Student: Which surface of the actinomycete ribonuclease VapC does this nanobody cover?

VapC, the target: MRLVLDASVLIAWLDPEDAHHEQVLHALNGAAREEWAISSLTLAEVMTRAAADEERFAALGEAIADLELVVLPVDDGDAESLARLRSVSGLRMPDCCVLLTASAHGGRILSTDAQLVRRAGDLGLDARLP

Starting nanobody: QVQLVESGGGSVQPGGSLRLSCVVSGYTSSINGIGWFRQVPGKGLEWVSGINLRGDNTYYADSVKGRFTISQDNAKNTVYLQMNSLKPEDTAMYYCAAADIWLAVPEVYEYWGKGTQVTVSS

Computed backbone of the complex, before any changes:
């Protein structure tokens, strides 16, 4: 079974000081045997948090590599789908990439963003708060 | 050049069963979302059920949960909708639709079949 993560969940998992850390830790530990997936653009969003500090960037990259995530590319074949997702959801493009991952590849979405969870549910996708 | 052909509609008494088929033909390598929609004359389209072919995830509207089952046969490029315990409220034209992603909204579907009529009456 596939669990689709957004940037908020990864950030909360990796940062013990994040307000959602404990909730996310509990949810992800309960899903430890599931395949964890993100889009390449979600990965870029997470890495942006450390872009100004080379030491943090390298450490974050190693921590993410240890998670063994399935990183799904966004290519030219996805452009039309992203446009349609943006149109029907009204969400910002990074959130549309999360929707794309679930709607194209299957799985349930885990996110700390209540708006993303609500809109995904309105569109028929399976989405949960931690 | 993707084509969808529905079949299996007909007339049945309340409590009866029907199985609808949606045969997908043409160059379909990007097709991953199949949805069933229905329409009563004078009303809008209502989403009924759907399947994400790649992930083999199935979805149902609340009004049909427990009564309808969607499934796929990849060898035949066919999606089925088994409809049990049919009610007069299920009377409608049933359409299958296809897209590269699955969502429960008609706006994402590029390819549509012509529909098959289901009539449930005493």

Tutor: A mostly helical patch of VapC, including Ser81, Leu85, Val88 and Ser103 to His105, plus Leu123 to Leu125. Numbering is sequential along each chain, not by an antibody scheme. Structures and binding effects here are model predictions, presumably reasonable guesses rather than measurements.

Student: Each candidate mutates the parent sequence, the best nanobody so far. In CDR3, Ala104 makes a backbone hydrogen bond with target Leu123. What is A104V predicted to do to binding?

Tutor: Predicted binding weakens, so the parent stays. No reliable pose emerges; perhaps valine's branching near the backbone disturbs that bond.

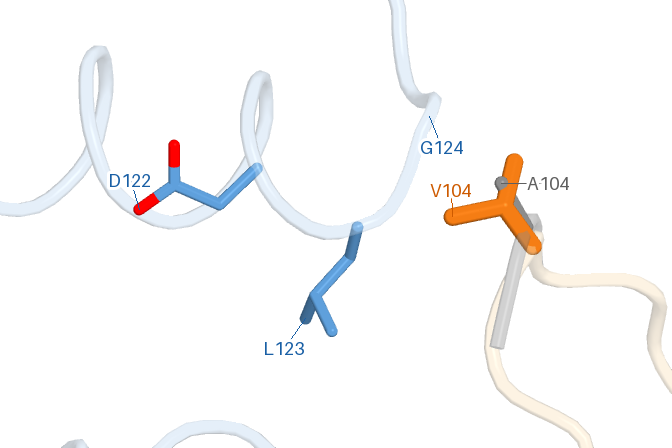
A104V beside target Asp122, Leu123 and Gly124, with the old side chain gray, the new orange and target residues blue. Each close-up shows one of several predicted models, with close polar atoms joined by dashes; the text follows the consensus of the predictions, so the two can differ.

Student: Summarise the predicted consequence of V108F with Y109W. In CDR3, Val108 rests against target Val88, while Tyr109 has no consistent contact.

Tutor: Greatly reduced binding, with no trustworthy pose. The larger rings may crowd the loop, though neither can be blamed alone.

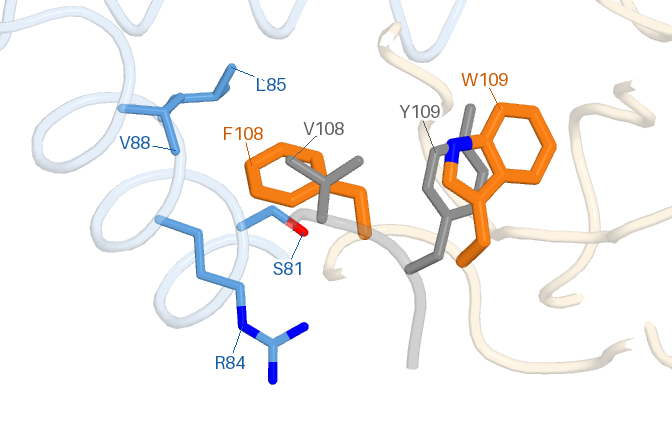
V108F and Y109W near target Arg84, Leu85 and Val88.

Student: Categorise N32L with L103F. CDR1's Asn32 hydrogen-bonds to the backbone of target Ala104, and CDR3's Leu103 contacts target Leu85 and Leu125.

Tutor: Strongly affinity-reducing, by prediction, and the placement is uncertain. Leucine's side chain cannot hydrogen-bond, and phenylalanine may fit poorly between the target's leucines.

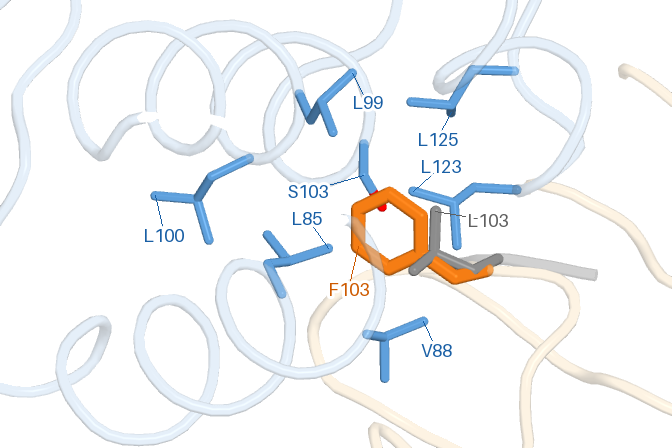
L103F among target Leu85, Leu123 and Leu125.

Student: CDR3's Asp100 hydrogen-bonds to target Ser81. Could you tell me whether D100Q improves predicted affinity?

Tutor: No, it is about steady, so the parent stays. Glutamine keeps that bond and reaches target Gly77's backbone. Binder Glu107's backbone gains a bond to target Arg84, but binder Trp102 loses its backbone bond to target Ser103. These changes may cancel.

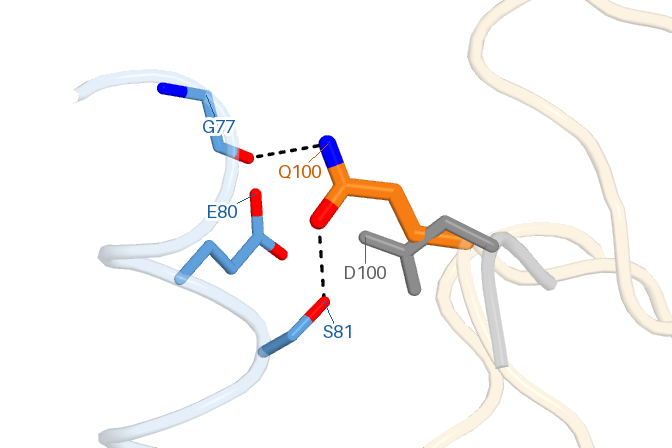
D100Q near target Gly77, Glu80 and Ser81.

Student: True or false: N32S, replacing the asparagine bonded to target Ala104, would cost predicted binding.

Tutor: False; it gains binding in the model and becomes the parent sequence. Serine keeps the bond, and binder Glu107's backbone bonds to target Arg84. A shorter polar side chain may let the nanobody settle more comfortably.

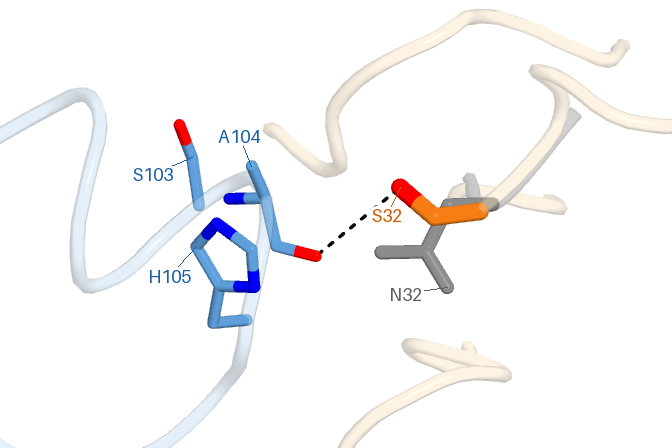
N32S beside target Ser103, Ala104 and His105.

Student: Does A104P with V108F gain or lose predicted affinity? Binder Ala104 has its backbone bond to target Leu123, and Val108 now only grazes target Arg84 and Val88.

Tutor: It loses a great deal, and no convincing pose forms. Proline lacks a backbone NH and restricts the loop, while phenylalanine may again be too bulky.

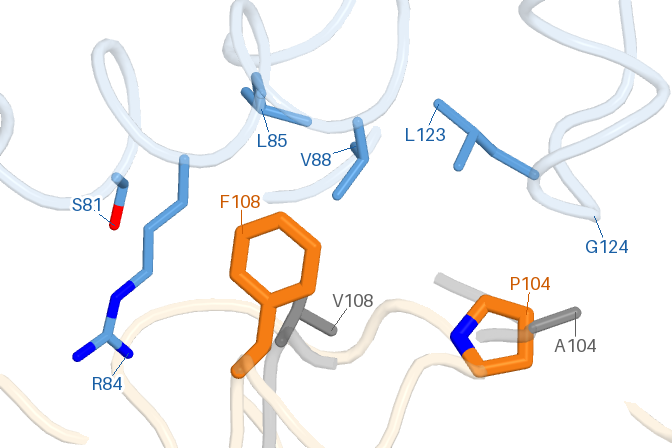
A104P and V108F near target Arg84, Val88 and Leu123.

Student: CDR2's Arg54 now just brushes target Ala104 and His105, and binder Ala104 still bonds to target Leu123. What follows from R54K with A104K?

Tutor: Predicted binding strengthens, and both mutations join the parent. Lys54 lies against target His105. Lys104 keeps the backbone bond and adds packing against target Leu123 and Gly124, while binder Ser32 nestles against target Ala104. The lysines' flexible hydrocarbon stems may supply useful contact, but their contributions cannot be separated.

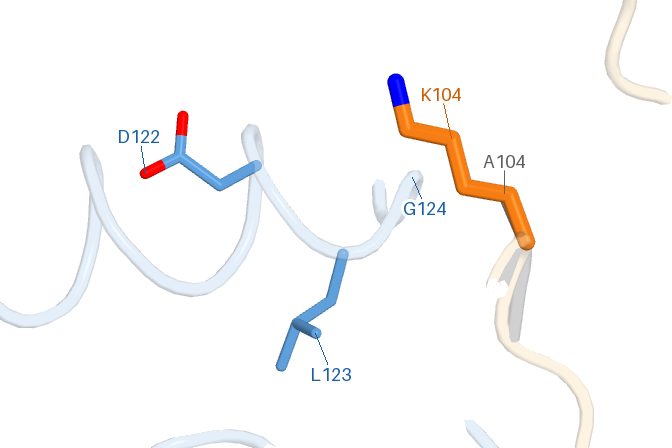
A104K beside target Asp122, Leu123 and Gly124.

Student: Summarise the prediction for S32D with D100E. Ser32 bonds to and packs against target Ala104; Asp100 only skims that residue and target Ser81.

Tutor: Sharply reduced binding. Asp32 loses the bond. Glu100 bonds to target Ser81 but presses against target Glu80, a like charge, and binder Ile101 loses contact with target Ala104. Repulsion and a loosened CDR1 probably both hurt.

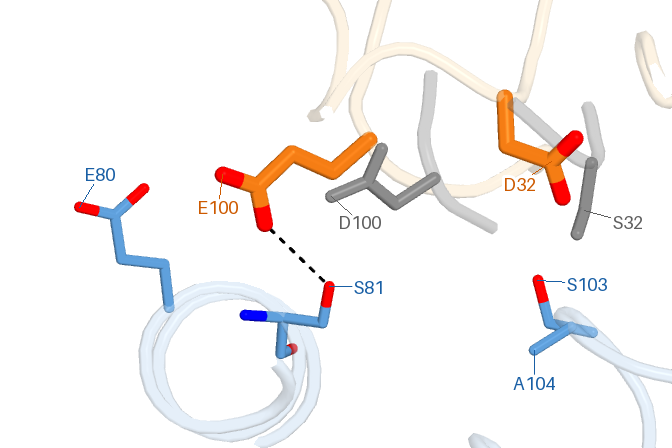
S32D and D100E near target Glu80, Ser81 and Ala104.

Student: How would you categorise N52D with V105T? CDR2's Asn52 bonds to the backbone of target Ala102 and Ser103; CDR3's Val105 touches target Leu123.

Tutor: As strongly affinity-reducing in the model. Asp52 holds no stable contact, Thr105 shifts to target Val88, and binder Trp102 leaves target Gly124 and Leu125. Aspartate cannot donate hydrogen bonds to backbone carbonyls as asparagine can, which may explain part of this.

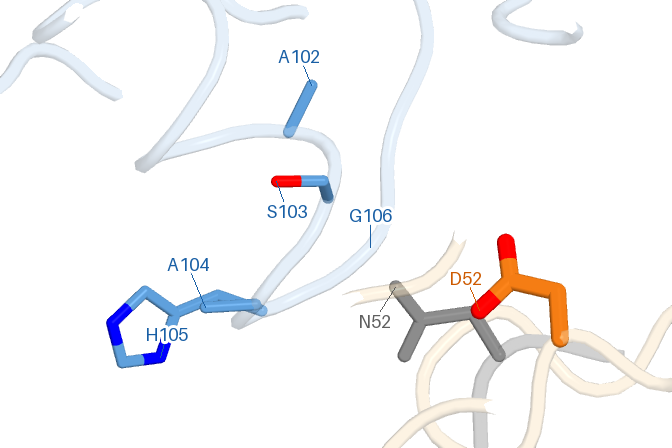
N52D near target Ala102, Ser103 and Ala104.

Student: Would Y59H with K104M improve predicted affinity? CDR2's Tyr59 hardly reaches target Gly124; Lys104 bonds to target Leu123 and lies along it and Gly124.

Tutor: No, it drops steeply, leaving no dependable pose. Methionine is also long and flexible, so lysine's charge may matter, or Tyr59 may. The contacts don't settle it.

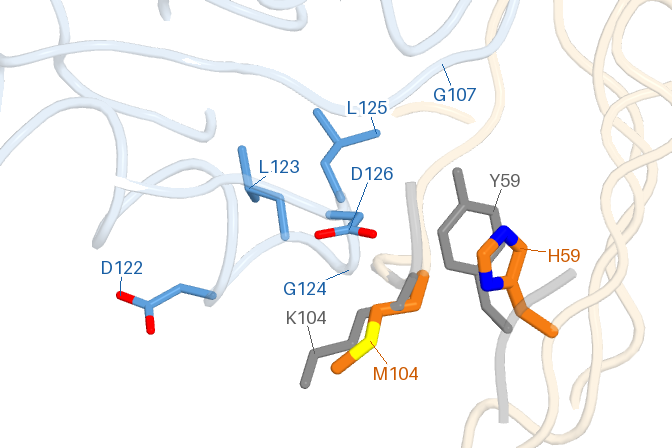
Y59H and K104M near target Gly107, Leu123 and Gly124.

Student: True or false: N52F with G55Q would cost predicted binding. In CDR2, Asn52 has its bonds to the target backbone, and Gly55 lightly touches target His105 and Gly106.

Tutor: True, much is lost. Phe52 lies across target Ala104 to Gly106, and Gln55 bonds to the backbone of target His105. These new contacts apparently cannot replace asparagine's bonds, though losing glycine's flexibility could also matter.

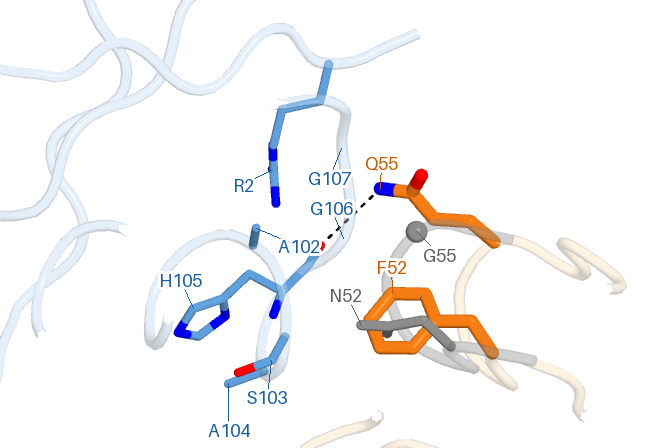
N52F and G55Q near target Ala102 to Gly107.

Student: Does S32R with I101P gain or lose predicted affinity? Ser32 holds target Ala104, and CDR3's Ile101 sits against target Ser81, Leu85, Ser103 and Ala104.

Tutor: It loses heavily, with no credible pose. Arginine may be too large for serine's place, and proline may distort CDR3.

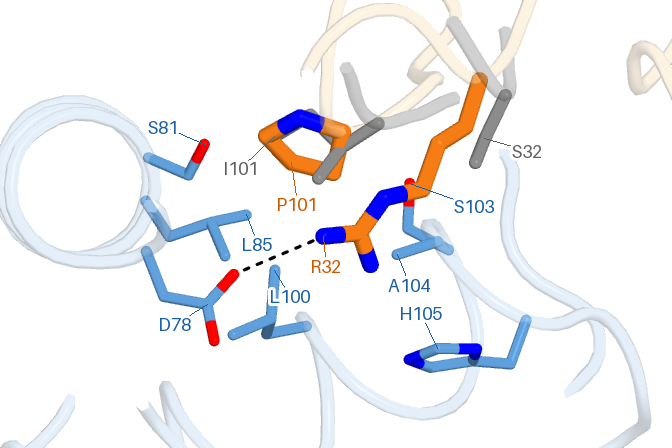
S32R and I101P near target Ser81, Leu85 and Ala104.

Student: What is the expected consequence of S32G with D100Y? Ser32 bonds to target Ala104, while Asp100 makes only glancing contact there and at target Ser81.

Tutor: Predicted binding becomes much weaker. Gly32 loses its hold, Tyr100 scarcely meets target Ser81, and binder Val108 leaves target Val88. Serine's hydroxyl is probably missed, and the ring seems to offer little in return.

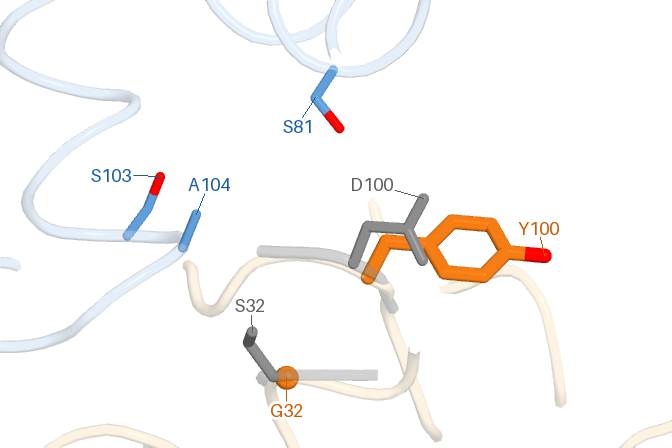
S32G and D100Y near target Ser81, Ser103 and Ala104.

Student: Binder Leu103 sits among target Leu85, Leu123 and Leu125. Summarise the prediction for L103D.

Tutor: Severely reduced binding, without a reliable pose. This lone mutation would put a charge among nonpolar side chains, likely shedding water with no partner to compensate.

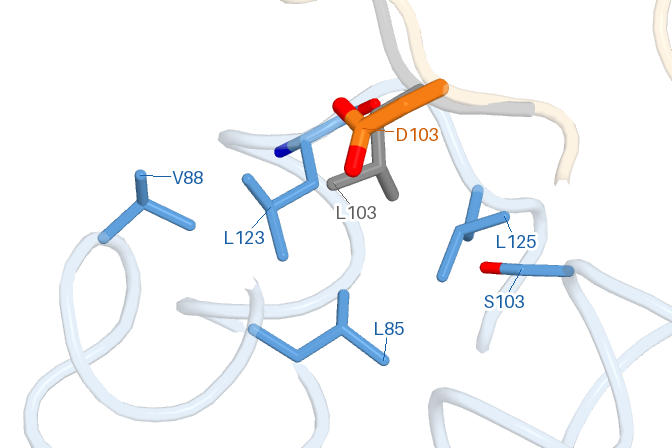
L103D among target Leu85, Leu123 and Leu125.

Student: Categorise N57D with V108I. CDR2's Asn57 bonds to the backbone of target Gly107, and Val108 contacts target Val88.

Tutor: Affinity-enhancing, by prediction, so both enter the parent. Asp57 keeps the bond and adds contact with target Gly106. Ile108 stays on target Val88, and its backbone bonds to target Arg84 in place of binder Glu107's. These modest changes may tighten the fit, though either could be responsible.

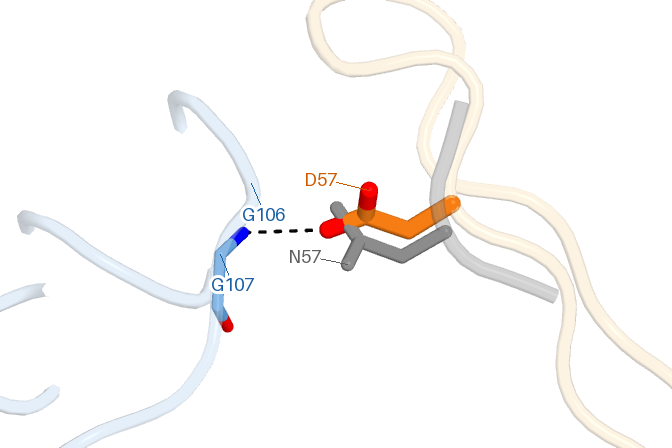
N57D beside target Gly106 and Gly107.

Student: CDR3's Trp102 makes a backbone bond with target Ser103 and covers target Gly124 and Leu125. Does W102L improve predicted affinity?

Tutor: No, it falls sharply. The backbone bond survives, but that packing vanishes, and binder Asn52, Lys54 and Val105 also lose contacts. The broad ring probably steadies the wider interface.

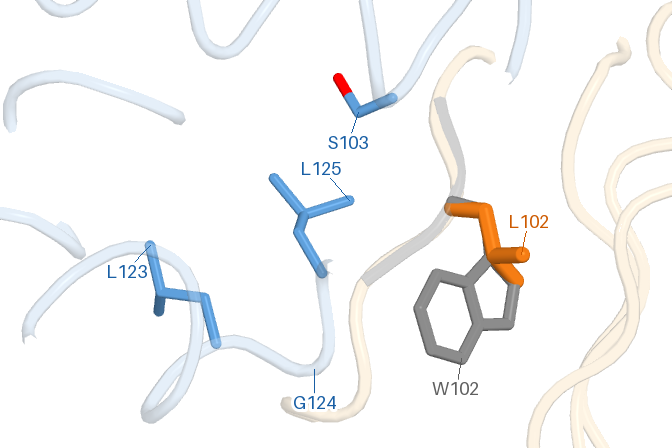
W102L near target Ser103, Gly124 and Leu125.

Student: True or false: S32T with I101Y would cost predicted binding. Both old residues touch target Ala104, and Ile101 also meets target Leu85 and Ser103.

Tutor: True, and a lot; the model finds no convincing placement. Threonine keeps a hydroxyl, but both replacements add bulk around target Ala104, where room may be scarce.

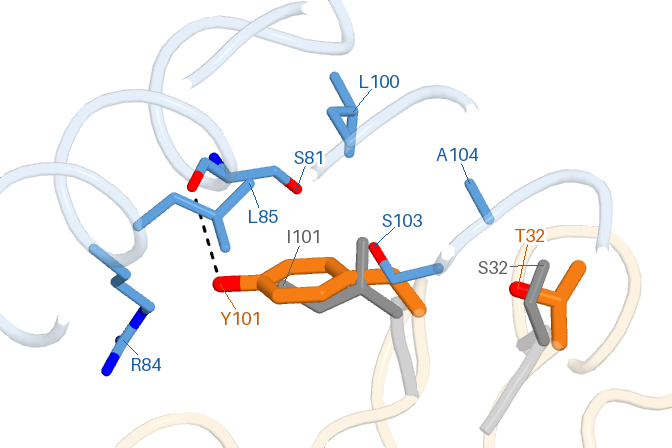
S32T and I101Y near target Leu85, Ser103 and Ala104.

Student: Does I101T with K104D gain or lose predicted affinity? Ile101 has those same contacts, and Lys104 lies along target Leu123 and Gly124.

Tutor: It loses greatly, and the pose is uncertain. Threonine offers less nonpolar surface, while aspartate shortens lysine's reach and reverses its charge near target Asp122. Either could contribute.

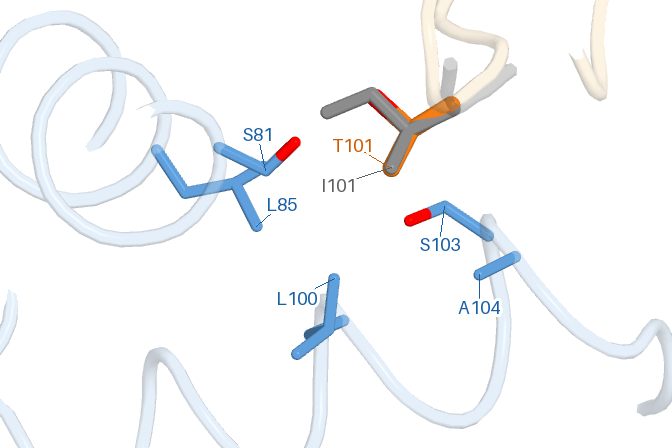
I101T near target Leu85, Ser103 and Ala104.

Student: Which design comes out best overall?

Tutor: The one carrying N32S, R54K, A104K, N57D and V108I. Its predicted binding is far better than the starting nanobody's, though the modelled interface is only moderately confident.

Its sequence: QVQLVESGGGSVQPGGSLRLSCVVSGYTSSISGIGWFRQVPGKGLEWVSGINLKGDDTYYADSVKGRFTISQDNAKNTVYLQMNSLKPEDTAMYYCAAADIWLKVPEIYEYWGKGTQVTVSS

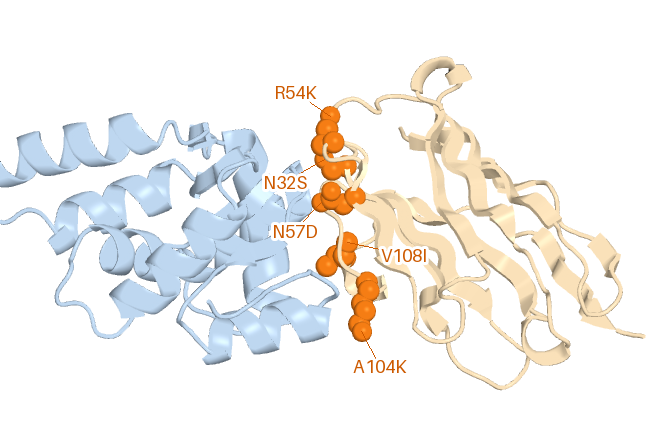
The whole final complex, with the target pale blue, the binder pale orange and side chains that differ from the start as orange spheres.

Student: So what does this target want from a binder?

Tutor: The predictions favor a nonpolar CDR3 core: Ile101 against target Leu85 and Ala104, Trp102 over target Gly124 and Leu125, and Leu103 among the target's leucines. Beside these, binder Lys104 and Val105 meet target Leu123, and Ile108 meets target Val88.

Around that core, they favor compact polar side chains that bond to the target's backbone, namely binder Ser32, Asn52 and Asp57, with Lys54 against target His105.

They argue against shrinking Trp102, charging position 103 or putting valine at 104. Less certainly, since these mutations came in pairs, they disfavor proline in CDR3, rings at 101 or 108, bulk at 32, losing the hydrogen-bond donor at 52, and extending an acidic side chain from 100 toward target Glu80.